# Side-chain chemistry at a minibinder interface with a DNA repair protein

A site that mixes exposed hydrocarbon with charged groups asks a binder to cover the nonpolar surface without stranding polar atoms away from water or a hydrogen-bond partner. The target here, a DNA repair protein or possibly one domain of it, poses this problem on a largely helical surface where leucine, valine and aromatic side chains lie among glutamates.

Target sequence: MRQRDPNDPDPSSIPMIRENEMIPKEARIDVALEKYLAATPSLQEEISDLSPQEQKQQAQWAFEDEAESRGIEPWELVLELVAESPEELKAMRLEVHQEVAEALGMDLQDYLELNEIDD

Starting minibinder, 69 residues: SNEEEQEIIEKLKRNLSIVLAIRGQLSEKEFKRLILSNLRSPIAYAFMHGIPTKELKKYLRKVMKKYLQ

Computed backbone of the complex, before any changes:
Amino acid sequence: MRQRDPNDPDPSSIPMIRENEMIPKEARIDVALEKYLAATPSLQEEISDLSPQEQKQQAQWAFEDEAESRGIEPWELVLELVAESPEELKAMRLEVHQEVAEALGMDLQDYLELNEIDD
Amino acid sequence: SNEEEQEIIEKLKRNLSIVLAIRGQLSEKEFKRLILSNLRSPIAYAFMHGIPTKELKKYLRKVMKKYLQ
Repeated sequence: MRQRDPNDPDPSSIPMIRENEMIPKEARIDVALEKYLAATPSLQEEISDLSPQEQKQQAQWAFEDEAESRGIEPWELVLELVAESPEELKAMRLEVHQEVAEALGMDLQDYLELNEIDD
Repeated sequence: SNEEEQEIIEKLKRNLSIVLAIRGQLSEKEFKRLILSNLRSPIAYAFMHGIPTKELKKYLRKVMKKYLQ
């Protein structure tokens, strides 16, 4: 288990930072976009002359188009790219569904059944 | 920000108007599934981006009560 304790930097001289860490929720979109760009060198070349802000916007639009072509939502594609195992992907997807069910005021199981989501 | 939340709400209203415009072409199950799909995406977006959801949740719960109760 990647249990890196950010409050205990005692082994700072050891390269344990590269362990299998679940990416924090707030960083997932940026990591997914980086992985997407790394996998699409033609897009990188096409946008290379744009400002960094414009490159990010173009990459975001292309990422959204890719999700649409796959028949999934952008947040689903984010998780597919950042998850390192089927088990991690399932856990991350459930996290989003739990948040949605709570926001809608629905029982989680009722939400999953209505959306035909296998948990 | 509150401004980002309001933009999400306005986009959602536009998308729901489209769904409502084709309601007569959908079965009840199809309609409910399409409504839920449109409610899920903005919540997931706000959740992933750390955008406040207080007003969004209020609006979503009104939509739920009106169409999915």

In the starting design, helix 2 of the binder supplies most of the interface. Its L36, L39 and I43 lie against a patch formed by target V100, A103, L104 and L114, and its R40 hydrogen-bonds to target N115. Farther along, binder A44 meets target W75, and binder M48 meets target R28, V78 and L79. Helix 3 brings binder K57, L60, R61 and M64 alongside the target segment from E102 to M106.

All structures and binding effects described here are computed, so they are plausible estimates rather than measurements. Each trial alters the running best, initially the starting design, and is compared with it. Changes always refer to binder residues.

## 1. K29H+R40Y

With K29H+R40Y, both in helix 2, computed binding goes down sharply. Beforehand, binder K29 has no persistent partner, whereas R40 rests against target V100 and Y111 and hydrogen-bonds to target N115. The variant cannot be placed reliably on the target, so its contacts are unknown. A rigid tyrosine plausibly cannot reproduce arginine's flexible stem and hydrogen-bonding tip, although the histidine may also contribute. The starting design is retained.

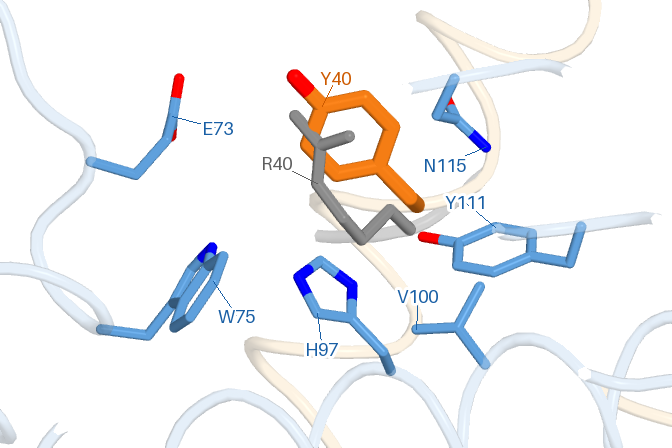
R40Y near target E73, W75, V100, Y111 and N115, with the old side chain in gray, the new one in orange and target residues in blue. These views use one predicted model apiece and draw its polar contacts as dashes; the text follows the consensus of the predictions, so the two can differ.

## 2. L60A

L60A, in helix 3, is predicted to be beneficial. The leucine lies against target L104, which the alanine only grazes, and neighbouring binder R61 now gains contact with that residue. One interpretation is that a small side chain lets helix 3 settle more comfortably against the end of the target helix. L60A is carried forward in the new running best.

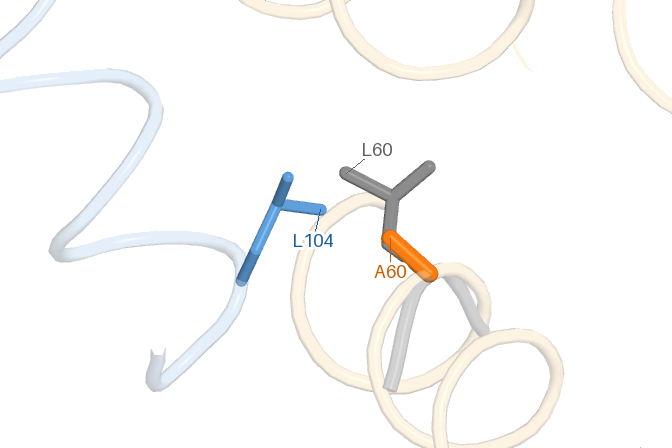
L60A beside target L104.

## 3. A60R+R61A

The A60R+R61A variant is expected to be a far weaker binder. In the running best, A60 sits lightly against target L104, while R61 touches the same leucine and hydrogen-bonds to the backbone of target E102 and A103. No dependable bound arrangement emerges once the two side chains are exchanged. Crowding a large charged group against the leucine could be responsible, as could losing the backbone bonds. Neither change is kept.

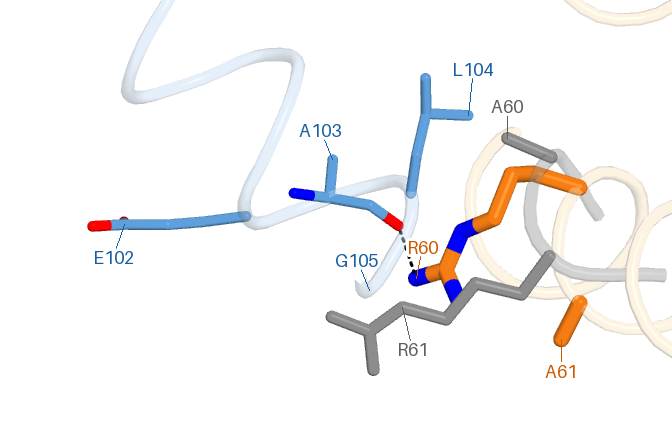
A60R+R61A with target E102, A103, L104 and G105.

## 4. L36T+I43V

L36T+I43V, in helix 2, is predicted to be neutral. Binder L36 contacts target L114 and N115; threonine keeps the former, hydrogen-bonds to the latter and also touches target L104. The shorter V43 retains target V100 and A103 but loses L104. Among other adjustments, binder K57 forms a salt bridge with target E99. New polar interactions may offset the smaller nonpolar surface, or both changes may simply be mild. The running best stays as it is.

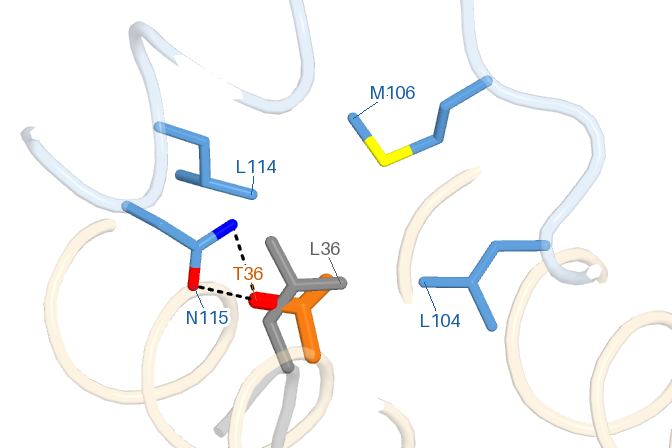
L36T among target L104, M106, L114 and N115.

## 5. M48Q+M64V

M48Q+M64V leaves predicted affinity about the same. At binder position 48, in helix 2, glutamine keeps target V78 and exchanges L79 for W75. In helix 3, valine reaches target L104 and M106 just as M64 does. Binder F47 meanwhile leaves target K25, E95 and V96 for A103. Neither methionine appears indispensable, at least when both are replaced together, but the pair is not adopted.

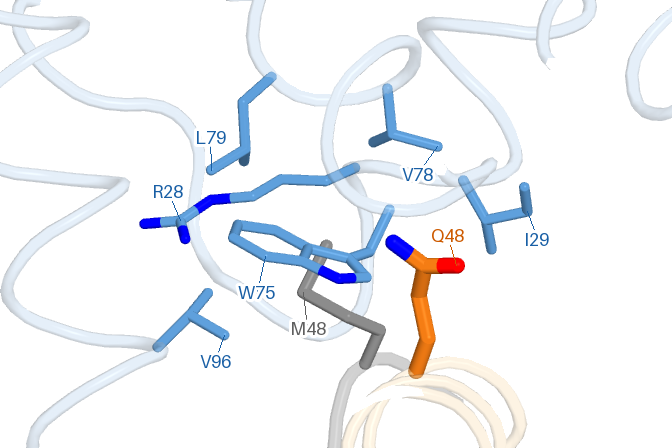
M48Q with target R28, I29, W75, V78, L79 and V96.

## 6. L68F

Computed binding holds steady with L68F, near the binder's C terminus. Leucine only brushes target L114, whereas phenylalanine makes fuller contact. The ring is a reasonable match for a leucine partner, but the added contact is perhaps too peripheral to matter. The running best keeps L68.

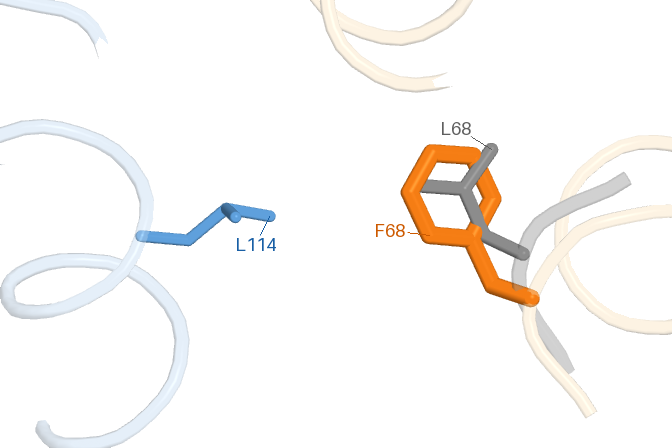
L68F beside target L114.

## 7. R33K

R33K, in helix 2, is expected to give neither a stronger nor a weaker binder. Arginine both lies against target E116 and forms a salt bridge with it. Lysine preserves the charge pairing without the close packing, which suggests that the particular shape of arginine adds little beside this target loop. The change is not carried forward.

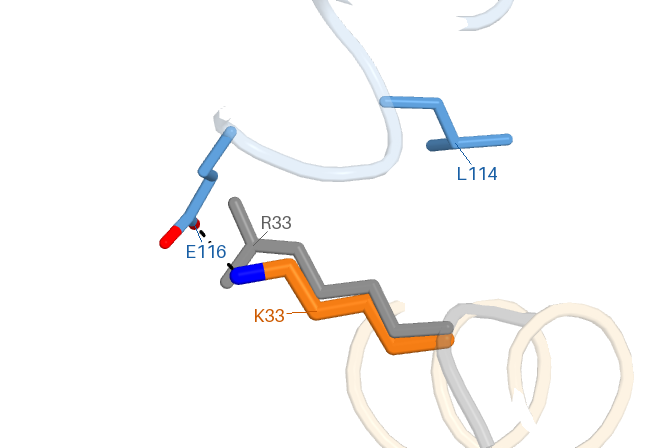
R33K near target L114 and E116.

## 8. R61Y

With R61Y, in helix 3, the design is predicted to bind about as tightly as the running best. The hydrogen bonds to the backbone of target E102 and A103 disappear, as does the contact with L104, and the ring lies against target G105 instead. Elsewhere, binder K29 and K57 form salt bridges with target E116 and E99, respectively, and binder L36 reaches target Y111. The backbone bonds thus seem replaceable, possibly because these new interactions compensate. R61 remains in place.

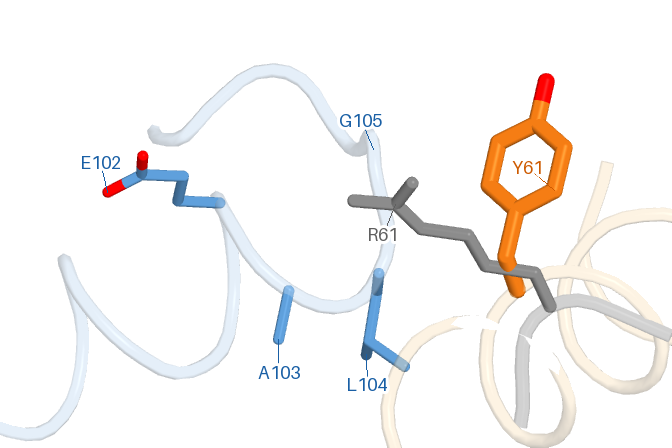
R61Y alongside target E102, A103, L104 and G105.

## 9. L68I

L68I is predicted to be neutral. Isoleucine, like leucine, makes only glancing contact with target L114. Together with the phenylalanine variant, this suggests that the end of helix 3 is indifferent to the shape of its nonpolar side chain. The running best is unchanged.

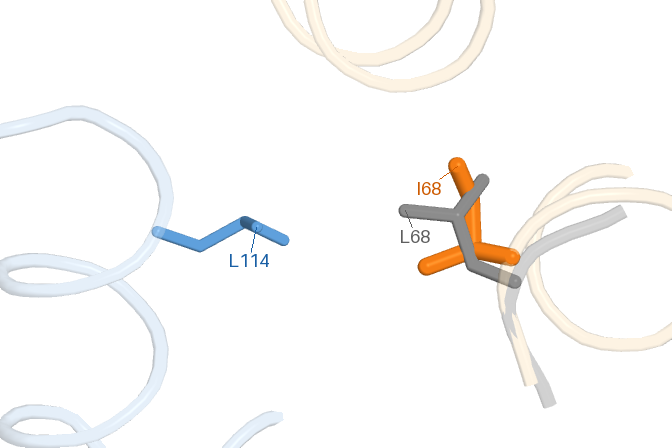
L68I next to target L114.

## 10. R33Y

Predicted affinity is essentially unaltered by R33Y. The salt bridge and packing with target E116 are lost, and tyrosine rests against target D118. Since both lysine and an uncharged ring are tolerated, binder position 33 apparently does not require a charge, perhaps because water competes effectively for a salt bridge near the target's terminus. Arginine is retained.

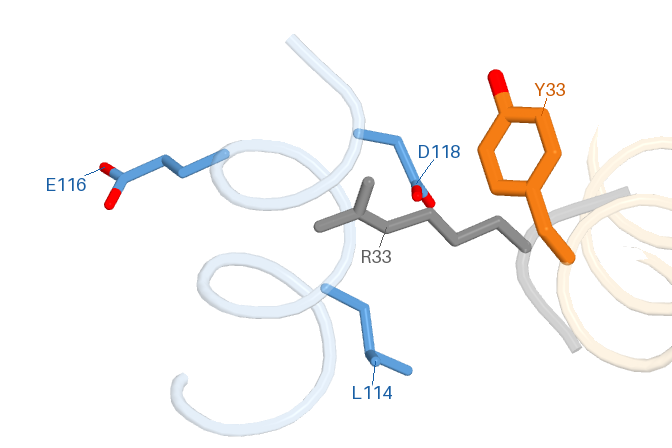
R33Y with target L114, E116 and D118.

## 11. K57D

K57D, in helix 3, has no appreciable effect on computed binding. Both lysine and aspartate touch target A103. A charge reversal might seem costly near an acidic surface, but K57 has no salt bridge to the target in the running best, which may explain the tolerance. The change is set aside.

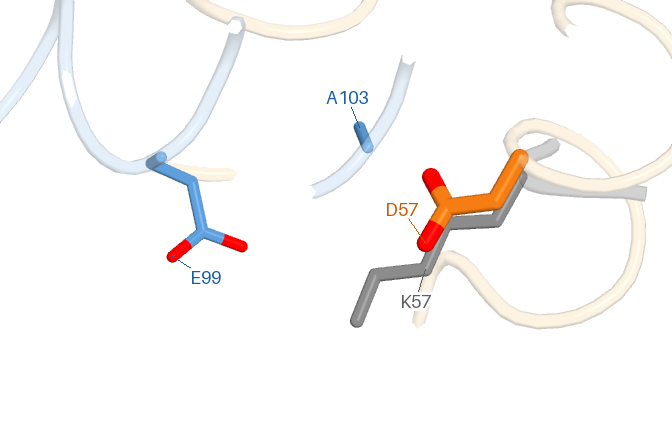
K57D near target E99 and A103.

## 12. M48W

The M48W variant is predicted to bind more weakly. Tryptophan keeps methionine's contacts with target V78 and L79 and adds R28 and I29. However, binder S41 loses its hydrogen bond to target E73, and binder F47 parts from target K25 and E95. The rigid indole may shift helix 2, whereas a slender, flexible methionine or glutamine can adapt to the available space. Touching more of the target locally need not improve the whole interface, and M48 stays.

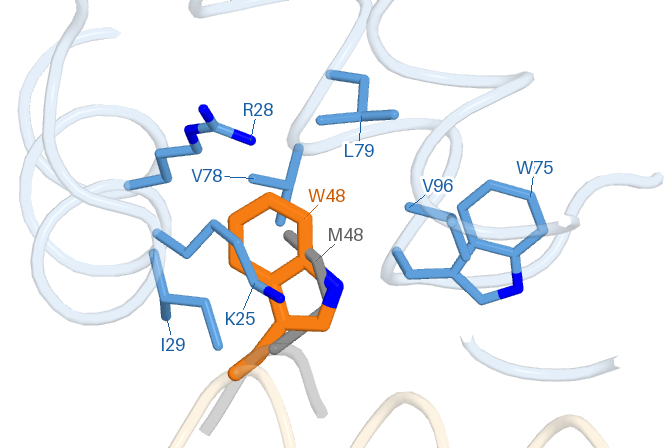
M48W among target K25, R28, I29, W75, V78 and L79.

## 13. M48F+R61P

Predicted affinity decreases with M48F+R61P. Phenylalanine spreads across target K25, R28, I29, W75, L79 and V96 but no longer meets V78, and the bond from binder S41 to target E73 is again lost. Proline keeps contact with target L104 but cannot make arginine's hydrogen bonds, and binder M64 separates from that leucine. Aromatic crowding would agree with the tryptophan result, yet proline may also distort helix 3, so the cause cannot be assigned. Both changes are discarded.

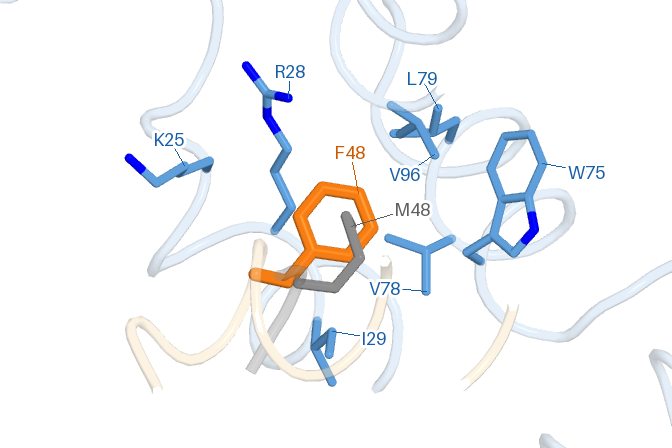
M48F among target K25, R28, I29, W75, L79 and V96.

## 14. R40T+A60F

R40T+A60F is predicted to be strongly deleterious. Threonine still touches target V100 but lacks arginine's hydrogen bond to target N115, presumably because it is too short. Phenylalanine restores substantial contact with target L104, at the position where trimming leucine to alanine improves computed binding. A lost polar anchor and renewed crowding are both credible explanations, and this trial does not separate them. The running best keeps R40 and A60.

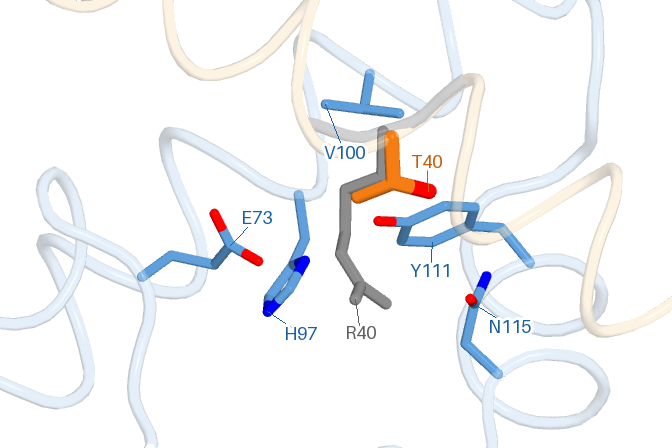
R40T with target E73, H97, V100, Y111 and N115.

## 15. I43T

Computed binding stays level with I43T, in helix 2. Isoleucine spans target V100, A103 and L104, while threonine reaches only V100; binder R40 also gains contact with target Y111. The contacts do not readily explain why a smaller, more polar residue is tolerated on this nonpolar patch. I43 is retained.

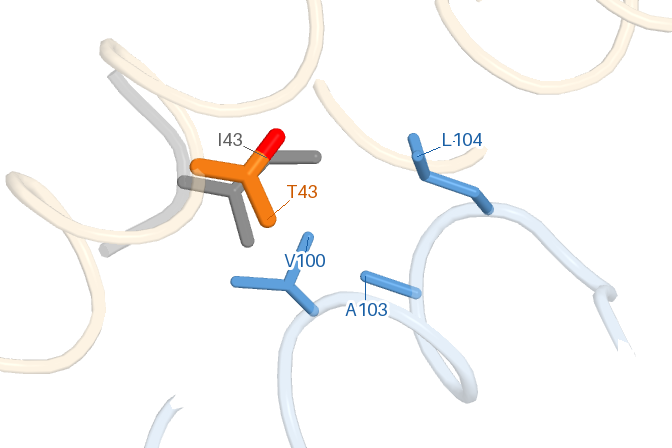
I43T facing target V100, A103 and L104.

## 16. A44F+R61M

A44F+R61M is expected to yield a weaker binder. Where A44 touches only target W75, phenylalanine extends to V78 and V96 as well, while binder S41 loses target E73 and binder F47 loses target E95 and V96. Methionine at position 61 maintains contact with target L104 without the backbone hydrogen bonds. Because R61Y loses those bonds at no evident cost, bulk at position 44 is a plausible cause, although it is not tested alone. The pair is not kept.

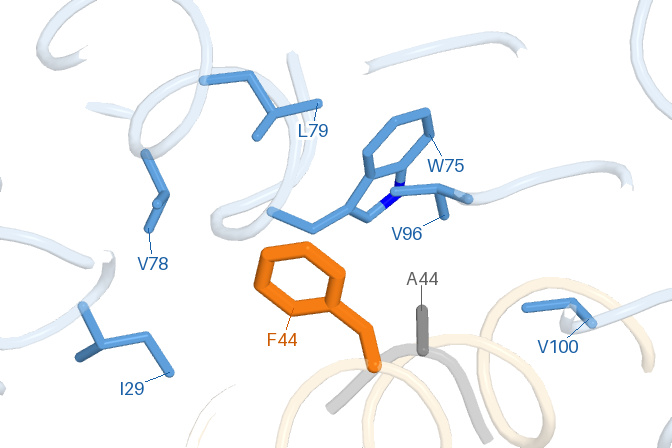
A44F with target I29, W75, V78, L79, V96 and V100.

## 17. P42A+G50Q

With P42A+G50Q, predicted affinity increases. Neither proline nor alanine at binder position 42 has a lasting target contact, but alanine restores a backbone amide hydrogen and may make helix 2 more regular. In the following loop, glutamine reaches target E26, where glycine has no steady partner. Binder K29 gains a salt bridge with target E116, and binder K32 and R33 meet target L114, while binder F47 withdraws from target K25, E95 and V96. The benefit could come from helix geometry, the new loop contact or both. The two changes are carried forward together.

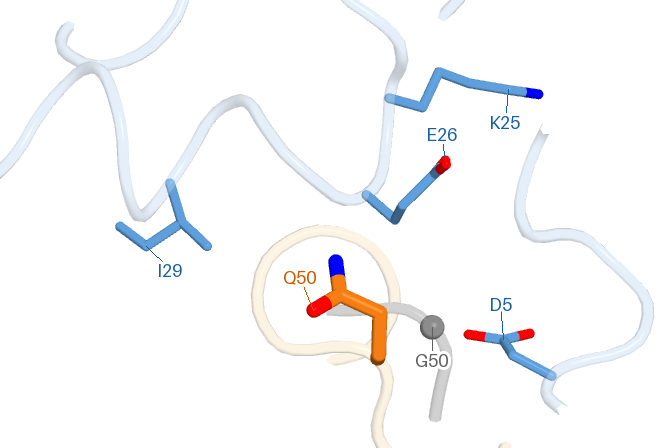
G50Q near target D5, K25, E26 and I29.

## The resulting design

The best design overall carries P42A+G50Q+L60A. It is predicted to bind far more tightly than the starting design, and its interface is modelled with confidence.

Final sequence: SNEEEQEIIEKLKRNLSIVLAIRGQLSEKEFKRLILSNLRSAIAYAFMHQIPTKELKKYARKVMKKYLQ

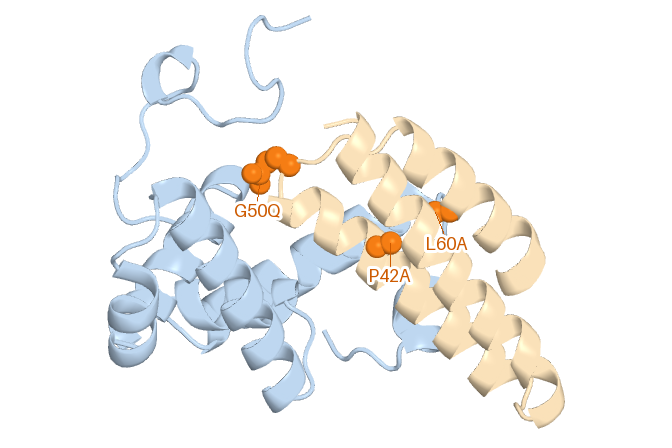
The whole final complex, with the target in pale blue, the binder in pale orange and the side chains of P42A+G50Q+L60A as orange spheres.

## What this target wants from a binder

The predictions favor a helix that covers the nonpolar surface and meets nearby polar groups with hydrogen bonds. Binder L36, L39, I43 and M64 cover the patch around target V100, L104, M106 and L114, with some smaller side chains tolerated at positions 36, 43 and 64. Binder position 40 appears to want arginine, which in the final model lies against target W75 and V100, pairs with E73 and hydrogen-bonds to N115. Both variants lacking it lose much computed binding, although each carries a second change.

The predictions also favor alanine at binder position 60, and alanine at 42 together with glutamine at 50. A small residue at 44 and a flexible one at 48 seem to suit the surface around target W75 and V78. Binder position 61 accepts arginine or tyrosine, while 33, 57 and 68 are indifferent to the replacements tried.

The main thing to avoid is extra bulk where the chains already meet closely. Tryptophan at binder position 48 lowers predicted affinity on its own, and paired changes cast doubt on phenylalanine at 44 or 48, large residues at 60 and proline within helix 3.